# Fitting a minibinder to L-2-amino-thiazoline-4-carboxylic acid hydrolase

How does a small protein cover a greasy surface without mishandling the polar groups scattered across it? This site on bacterial L-2-amino-thiazoline-4-carboxylic acid hydrolase is mostly helical and rich in leucine, with acidic, basic and amide side chains mixed in. A binder has to suit both its shape and its chemistry.

Target sequence: MLATRTLEQVDGASLRWLSDEIDLFLESLEPQARRLRRLADLGQLPSAGNRLMVELAIYTAAAYRALLEAGLSRASAQSVVADIGWDVYALLLRLNSLPLRLITRDPGRRLRGTIGLLLRFPFNAPGAPGYTIEARREGDDMITHFTHCPPQTFIRTLVAETGDRGDLDAFYESWCQYDWPGADIIANDGHRGHYERRQTLSRGDPVCDMCWKAQAKSNGT

Starting binder, 63 residues: MRRRSRRHDLGLVPFRSVMLRYIDELEPFWARFFFDDDDDDDSERVLRRLRRFYRRFKRFLDR

This is the structural model for those sequences.
Amino acid sequence: MLATRTLEQVDGASLRWLSDEIDLFLESLEPQARRLRRLADLGQLPSAGNRLMVELAIYTAAAYRALLEAGLSRASAQSVVADIGWDVYALLLRLNSLPLRLITRDPGRRLRGTIGLLLRFPFNAPGAPGYTIEARREGDDMITHFTHCPPQTFIRTLVAETGDRGDLDAFYESWCQYDWPGADIIANDGHRGHYERRQTLSRGDPVCDMCWKAQAKSNGT
Amino acid sequence: MRRRSRRHDLGLVPFRSVMLRYIDELEPFWARFFFDDDDDDDSERVLRRLRRFYRRFKRFLDR
């Protein structure tokens, strides 16, 4: 990814990184994540799954800030991090979707069943400081309304403690976008439009009002 | 001749440690999912396939 990508610097210059620059960036990430982790009260989270989801946000913020420190524009750093995070999320989601994929071909059952498993791990939701999720079946669809999201809360804490460098925007443009294509991975029926959300916590809304649609929108208008 | 083809997906490297930990937590969960409902030859066969994919994926992350 980095080796093939034209990067925009804060001075407006475009460049491609040499392999040594990529290696230095990658080597810097664990130390950066360790620094940011000190702001994430991981010991207060109620499950390993919830802690791992916050760790993903920690590494996302660490990567974003390391790219800014290397001289990338906010737009370029945001775009790189969004692509990296998608590669991560898509692989983890494929792992979570395997059980239902092996026992049914019905996309609705895949969605409902896989979301049900995800609500046990990693999205176990006993309430703040962990996830707060209202989940219900609605016809053939699955509703999961999040009113507390520990990853998003970590990013807001980071901004409050260290200043806003576009971290919440970078989180919104990455992790908050992945469920649209993620629902298509779960359904695995060759169609798109298995997901809707109109409100998002990371945009200041009171809820992430997620709907996992058994019937894809591809035949509609 | 340089040999860099085995590390083409370097986009995952920043998250490697978290992904390995995620997979380690997921395995006991799958074992419970299949054994809590019933325990037959089909369930064991599915679980063996999941564990095999698992092992390949962890090896991919370690490279």

The structures are models, and every gain, loss or tie in binding is a computed verdict, never a measurement. Each design alters the running best, initially the starting binder. Replacements always refer to binder residues.

## Design 1

Q: What does Tyr22Phe/Phe29Tyr/Arg49Asn do?

A: It makes a far poorer predicted binder and is dropped. In the first helix, Tyr22 lies against target Leu52, Leu92, Asn96, Phe121 and Pro122 and hydrogen-bonds to that asparagine. Binder Phe29 meets target Leu117 and Arg120, while Arg49, in the second helix, grazes target Leu102. The variant cannot be placed reliably. Losing the Tyr22 hydroxyl is a plausible cause, though not an isolated one.

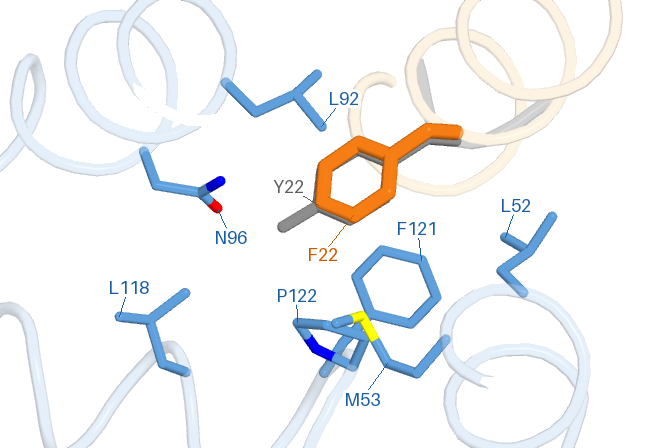
Tyr22Phe near target Leu92, Asn96 and Phe121, with the old side chain gray, the new one orange and target residues blue. These views use one predicted model apiece and draw its polar contacts as dashes; the text follows the consensus of the predictions, so the two can differ.

## Design 2

Q: How does Tyr22Val/Phe53Leu fare?

A: Predicted binding is much poorer, so the start is retained. Valine has neither tyrosine's reach nor its hydrogen bond to target Asn96. Leucine shrinks the second-helix side chain that covers target Leu95 and Leu98. No dependable model of the complex emerges, and either replacement could contribute.

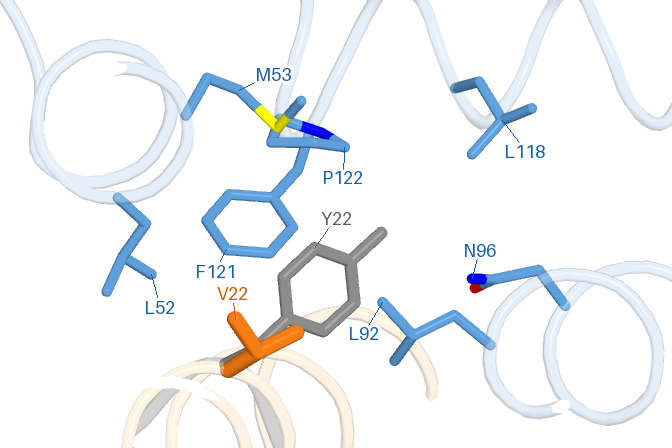
Tyr22Val among target Leu52, Leu92, Asn96 and Phe121.

## Design 3

Q: What follows from Arg21Phe alone?

A: The result is a far poorer predicted binder, which is discarded. Arg21, in the first helix, rests on target Leu52 and forms a salt bridge with target Glu55. The variant finds no convincing placement, perhaps because a bulky, wholly nonpolar ring is a bad neighbour for that carboxylate.

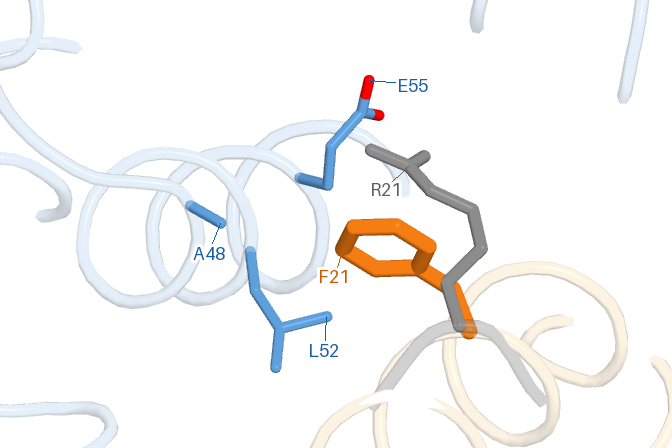
Arg21Phe beside target Ala48, Leu52 and Glu55.

## Design 4

Q: What is the effect of Leu12Met/Tyr22Gly/Leu50Arg?

A: This too is a far poorer predicted binder and is set aside. Binder Leu12 touches target Asp87, Val88 and Leu91, and binder Leu50 touches target Leu98 and Leu102. Glycine removes the Tyr22 side chain altogether and weakens helices, while arginine brings charge to a leucine patch. Without a trustworthy pose, the blame cannot be divided.

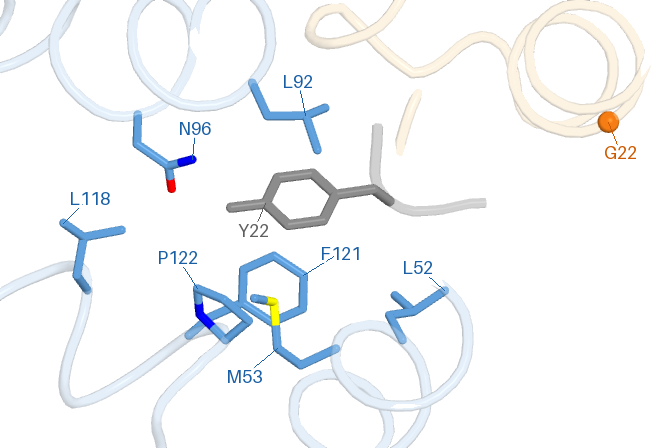
Tyr22Gly overlaid on the earlier pose, near target Leu92, Asn96 and Phe121.

## Design 5

Q: How does the binder respond to Met19Arg?

A: It becomes a much poorer predicted binder, so methionine stays. Met19 reaches from the first helix to target Val88, Leu91 and Leu92. The variant has no reliable bound structure, probably because these hydrocarbon side chains cannot compensate a charge stripped of its water.

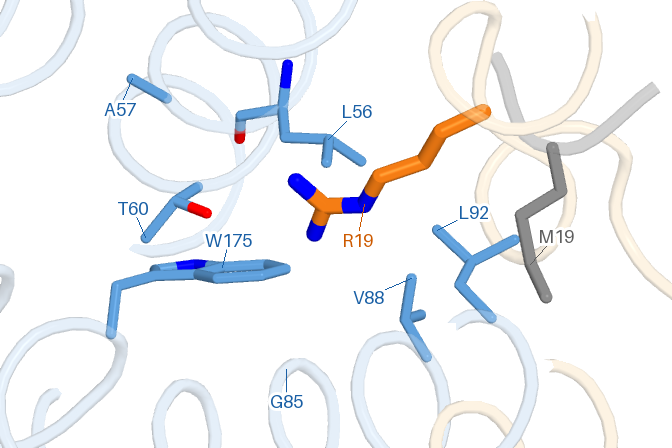
Met19Arg overlaid on the earlier pose, near target Leu56, Val88 and Leu92.

## Design 6

Q: Where does Phe29His/Phe34Ile leave the binder?

A: Predicted binding is about the same, and the start remains the running best. Binder position 29 trades target Leu117 and Arg120 for Phe121, and position 34 lets go of target Pro99. Binder Phe33 picks up target Leu100 and binder Arg49 settles on target Leu102, while Tyr22 leaves target Leu52. Neither replaced phenylalanine appears indispensable.

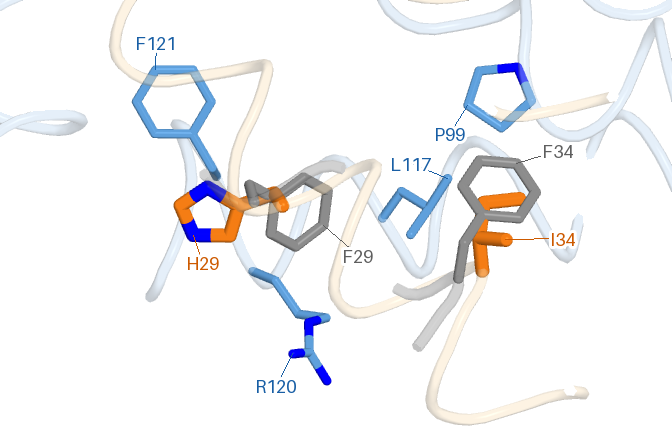
Phe29His/Phe34Ile with target Pro99, Leu117, Arg120 and Phe121.

## Design 7

Q: What comes of Tyr22Ile/Phe57Met?

A: A far poorer predicted binder results and is not kept. Isoleucine cannot hydrogen-bond to target Asn96, and methionine replaces a second-helix ring lying on target Leu91 and Leu95. Again the binding mode is unresolved. Every design lacking Tyr22 has fared this way, which points to the tyrosine, although each carries other replacements.

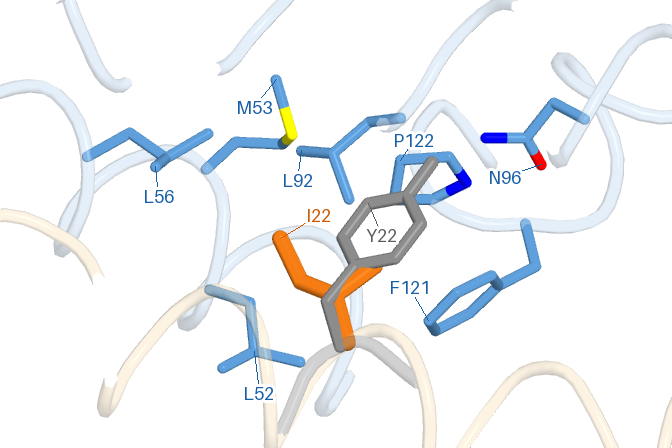
Tyr22Ile among target Leu52, Leu92, Asn96 and Phe121.

## Design 8

Q: How does Arg4Leu/Phe34Ile compare?

A: It is neither a better nor a poorer predicted binder and is not adopted. Position 4, in the opening loop, has no lasting target contact as either residue. Ile34 again gives up target Pro99, suggesting that this contact is worth little.

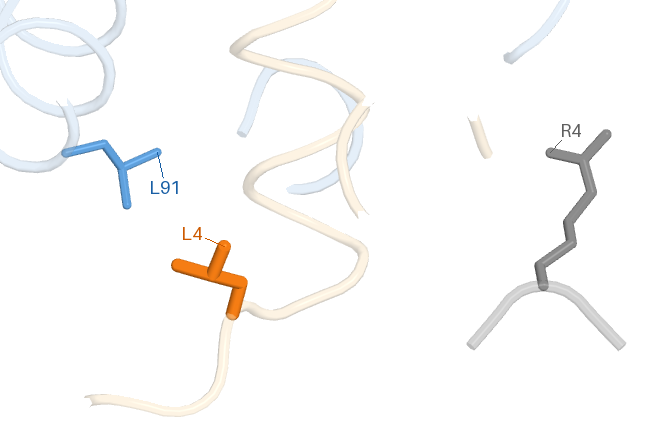
Arg4Leu, with the old binder overlaid on the new pose and target Leu91 drawn.

## Design 9

Q: What happens with Pro14Ile/Asp38Ala?

A: This is a better predicted binder and becomes the running best. Early in the first helix, Pro14 touches target Leu26 and Leu29; isoleucine keeps them and adds target Phe25, Tyr59 and Ile84. Position 38, in the connecting loop, has no steady contact before or after. Binder Leu10 gains target Leu2 and Ile84, while binder Leu12 loses target Asp87 and Val88, and binder Glu25 loses target Leu52. Fuller hydrophobic packing at position 14 is the likeliest explanation, though it is not tested alone.

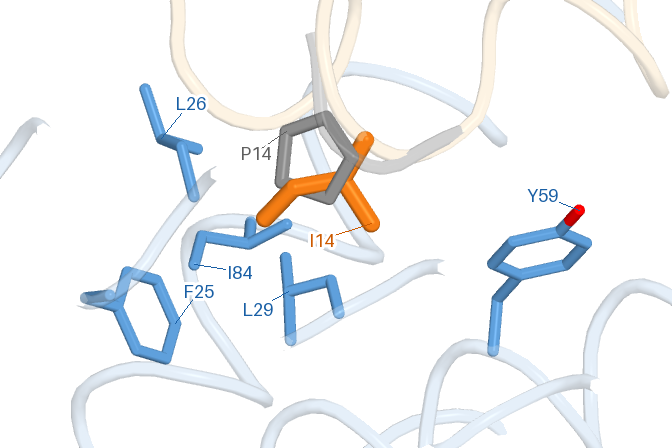
Pro14Ile among target Phe25, Leu26, Leu29, Tyr59 and Ile84.

## Design 10

Q: What does Asp37Phe do by itself?

A: It yields a far poorer predicted binder and is rejected. In the running best, Asp37 ends the first helix with a salt bridge to target Arg120. Phenylalanine cannot pair with that charge, and the variant has no credible pose. The lost pairing, the added bulk or both may be responsible.

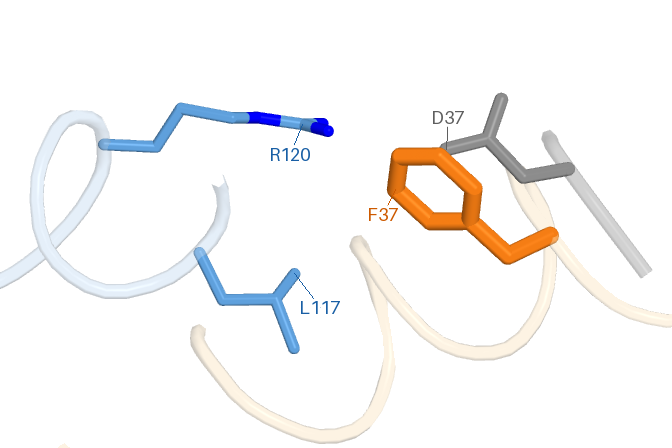
Asp37Phe overlaid on the earlier pose, beside target Leu117 and Arg120.

## Design 11

Q: How does Glu25Leu/Asp36Glu/Val46Ile turn out?

A: Predicted binding is essentially unchanged, as is the running best. Binder Leu25 keeps glutamate's contact with target Phe121 but loses target Ala48. Position 36 has no steady partner with either acid, and Ile46 lies on target Leu102 as valine does. Binder Phe33 gains target Ile103. The extra hydrocarbon seems to bring no net benefit.

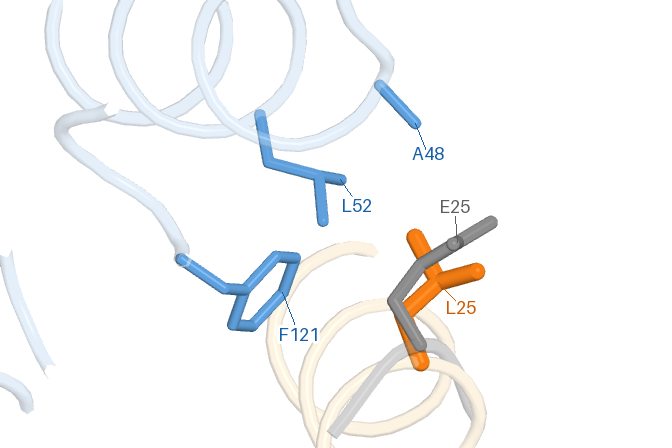
Glu25Leu near target Ala48, Leu52 and Phe121.

## Design 12

Q: What is the outcome of Ser17Asp/Arg32Glu/Phe34Val?

A: The design is a better predicted binder, and all three first-helix replacements carry forward. Arg32 has no steady partner, whereas Glu32 forms a salt bridge with target Arg120. Asp17 loses serine's faint touch on target Tyr59, and Val34 only brushes target Pro99. Binder Trp30 gains a hydrogen bond to the backbone of target Leu95, while Met19 leaves target Leu91. The charge reversal plausibly helps, but its share is unknown.

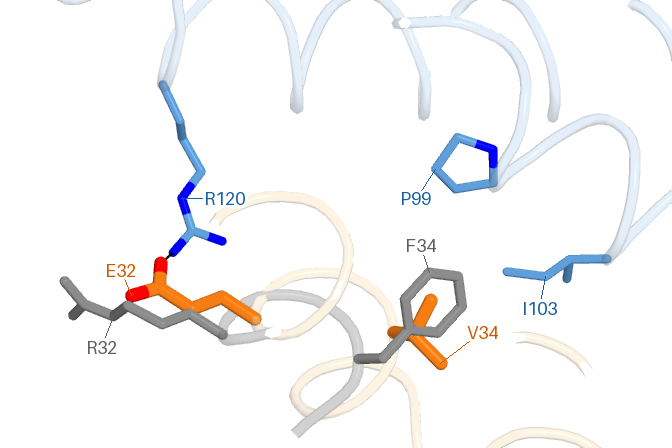
Arg32Glu/Phe34Val with target Pro99, Ile103 and Arg120.

## Design 13

Q: What does Glu25Asp/Phe33Leu/Phe53Val bring about?

A: Predicted binding is far poorer, and Design 12 stands. Each side chain shrinks and loses a partner: Asp25 loses target Ala48, Leu33 loses target Gly113, and Val53 loses target Leu95. Binder Asp17 and Arg21 approach like charges, target Glu30 and Arg37 respectively. Arg21 also leaves target Leu52 and binder Leu26 leaves target Asn96, although Met19 gains target Leu92. Thinner packing and repulsion may both matter, with no single replacement identifiable as the cause.

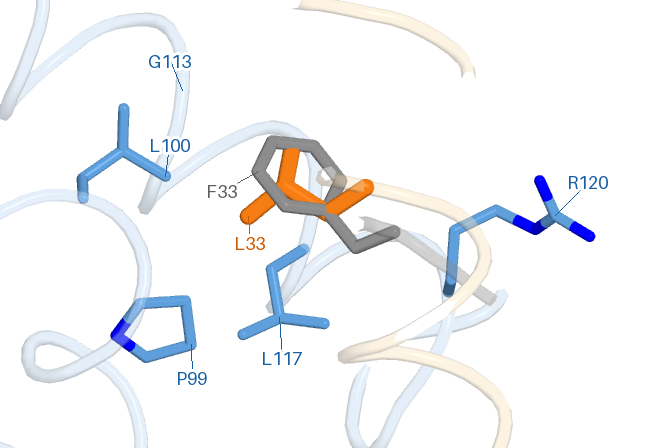
Phe33Leu near target Pro99, Leu100, Gly113 and Leu117.

## Design 14

Q: What about Phe29Val alone?

A: It gives a better predicted binder, the new running best. Here Phe29 touches target Arg120 and Phe121; valine keeps both and adds target Leu117. The gain belongs to this replacement, and suggests that a compact, branched side chain nestles into this spot more easily than a ring.

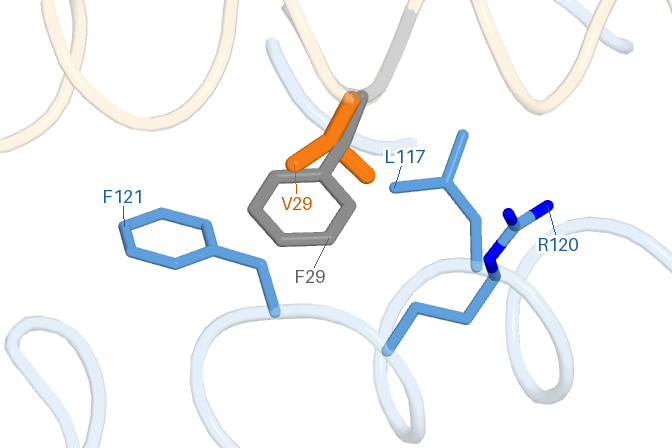
Phe29Val against target Leu117, Arg120 and Phe121.

## Design 15

Q: How does Leu12Ile/Val18Pro/Met19Leu perform?

A: It is a comparable predicted binder and is not taken up. Position 12 stays marginal, grazing target Asp87 and Leu91 instead of Val88 and Leu91. Pro18 retains target Tyr59 but loses Glu55 and Leu56, and Leu19 exchanges target Val88 for Leu91 and Leu92. Binder Phe53 and Phe57 gain target Leu95 and Leu91, respectively. These gains may offset the losses, and position 19 evidently accepts another nonpolar residue.

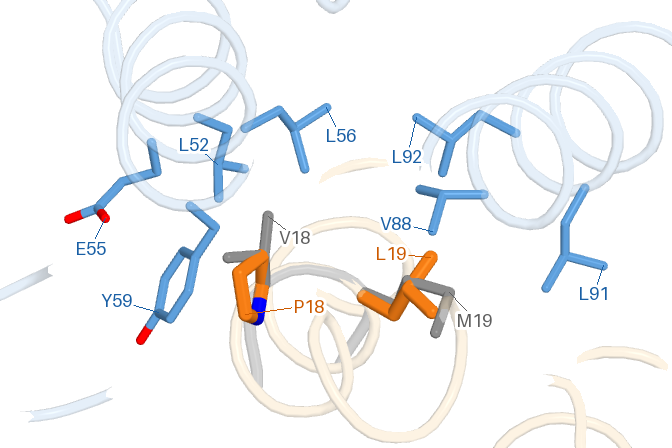
Val18Pro/Met19Leu near target Leu56, Tyr59, Val88 and Leu92.

## Design 16

Q: What results from Leu10Pro/Arg21His/Arg49Met?

A: Predicted binding holds level, and Design 14 stays. Pro10 keeps target Leu2 and Ile84, swapping target Leu26 for Met1, whose backbone now hydrogen-bonds to that of binder His8. Met49 touches target Leu102 as arginine does. His21 stays on target Leu52 without the salt bridge to target Glu55, and binder Val18 also leaves that glutamate. The bridge is thus dispensable here; histidine may succeed where phenylalanine fails because it is smaller and polar.

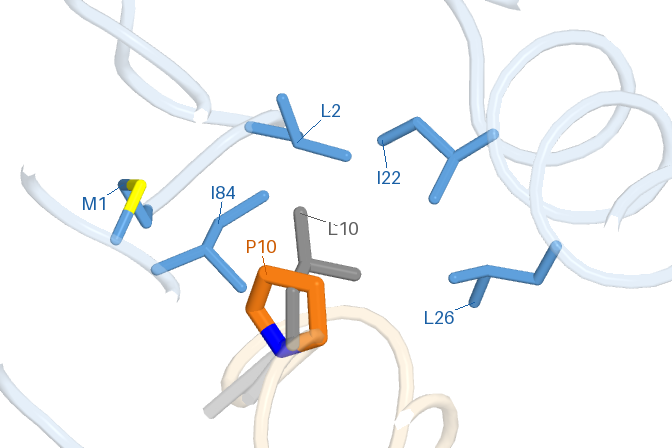
Leu10Pro near target Met1, Leu2, Leu26 and Ile84.

## Design 17

Q: What is the effect of Val29Pro/Glu32Gln/Phe53Met?

A: This far poorer predicted binder is dropped. Pro29 keeps only target Phe121, Gln32 reduces the salt bridge with target Arg120 to a glancing touch, and Met53 stays on target Leu98. The binder shifts: Met19 gains target Leu92, but Tyr22 loses its packing on target Asn96, and binder Ile23 and Leu26 leave target Leu95. Proline may distort the helix, compounding the lost charge pairing.

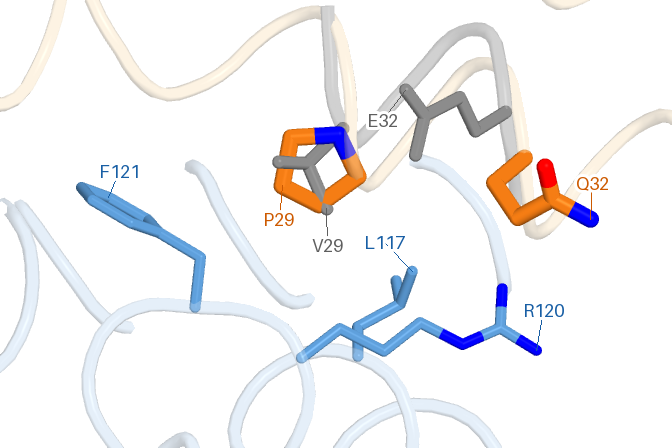
Val29Pro/Glu32Gln with target Leu117, Arg120 and Phe121.

## Design 18

Q: How does Asp9Ser/Phe53Val fare?

A: It is a better predicted binder and is kept. In the opening loop, Asp9 has no steady contact, while Ser9 brushes target Asp87. Val53 rests on target Leu98 just as phenylalanine does. These contacts explain little, though removing an acid near target Asp87 could ease repulsion. Phe53Val also appears in Design 13, so it is unlikely to account for that loss alone.

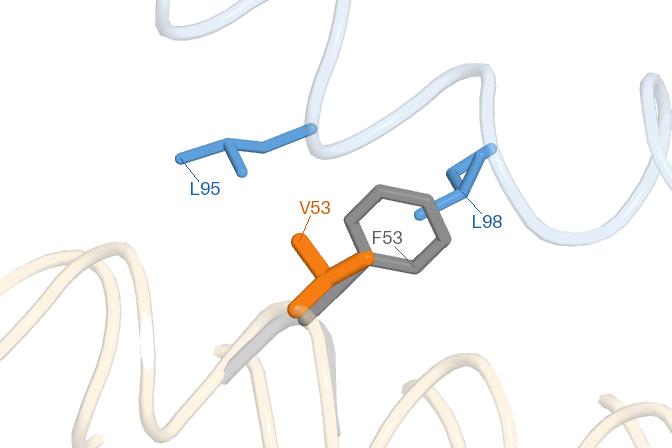
Phe53Val beside target Leu95 and Leu98.

## What this target wants

Design 18 is the best overall, a far better predicted binder than the start, with a confidently modelled interface. It carries Asp9Ser/Pro14Ile/Ser17Asp/Phe29Val/Arg32Glu/Phe34Val/Asp38Ala/Phe53Val.

Final sequence: MRRRSRRHSLGLVIFRDVMLRYIDELEPVWAEFVFDDADDDDSERVLRRLRRVYRRFKRFLDR

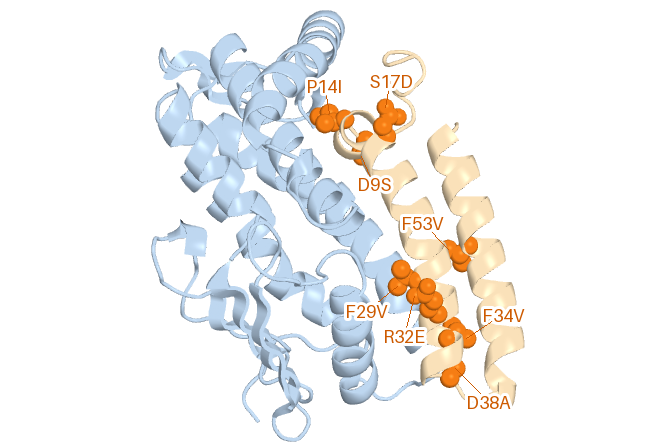
The final complex, with the target pale blue, the binder pale orange and side chains that differ from the start as orange spheres.

The predictions favor a first helix with a long nonpolar face. Binder Leu10, Ile14, Phe15, Val18 and Met19 cover the region around target Leu26, Leu56, Tyr59, Ile84 and Val88. Tyr22 supplies both a ring and a hydrogen bond to target Asn96. Binder Ile23, Leu26 and Trp30 meet target Leu95, while compact Val29 and aromatic Phe33 flank target Leu117. From the second helix, Val46, Leu50, Val53 and Phe57 cover target Leu95, Leu98 and Leu102.

Among polar groups, the predictions favor arginine or histidine at binder position 21, near target Glu55, and acids near target Arg120. In the final model, binder Asp36 and Asp37 make those salt bridges, while Glu32 no longer does so steadily.

The clearest things to avoid are arginine at binder position 19 and phenylalanine at 21 or 37. On less direct evidence, the predictions also argue against replacing Tyr22, putting proline at 29, or shortening positions 25 and 33 together.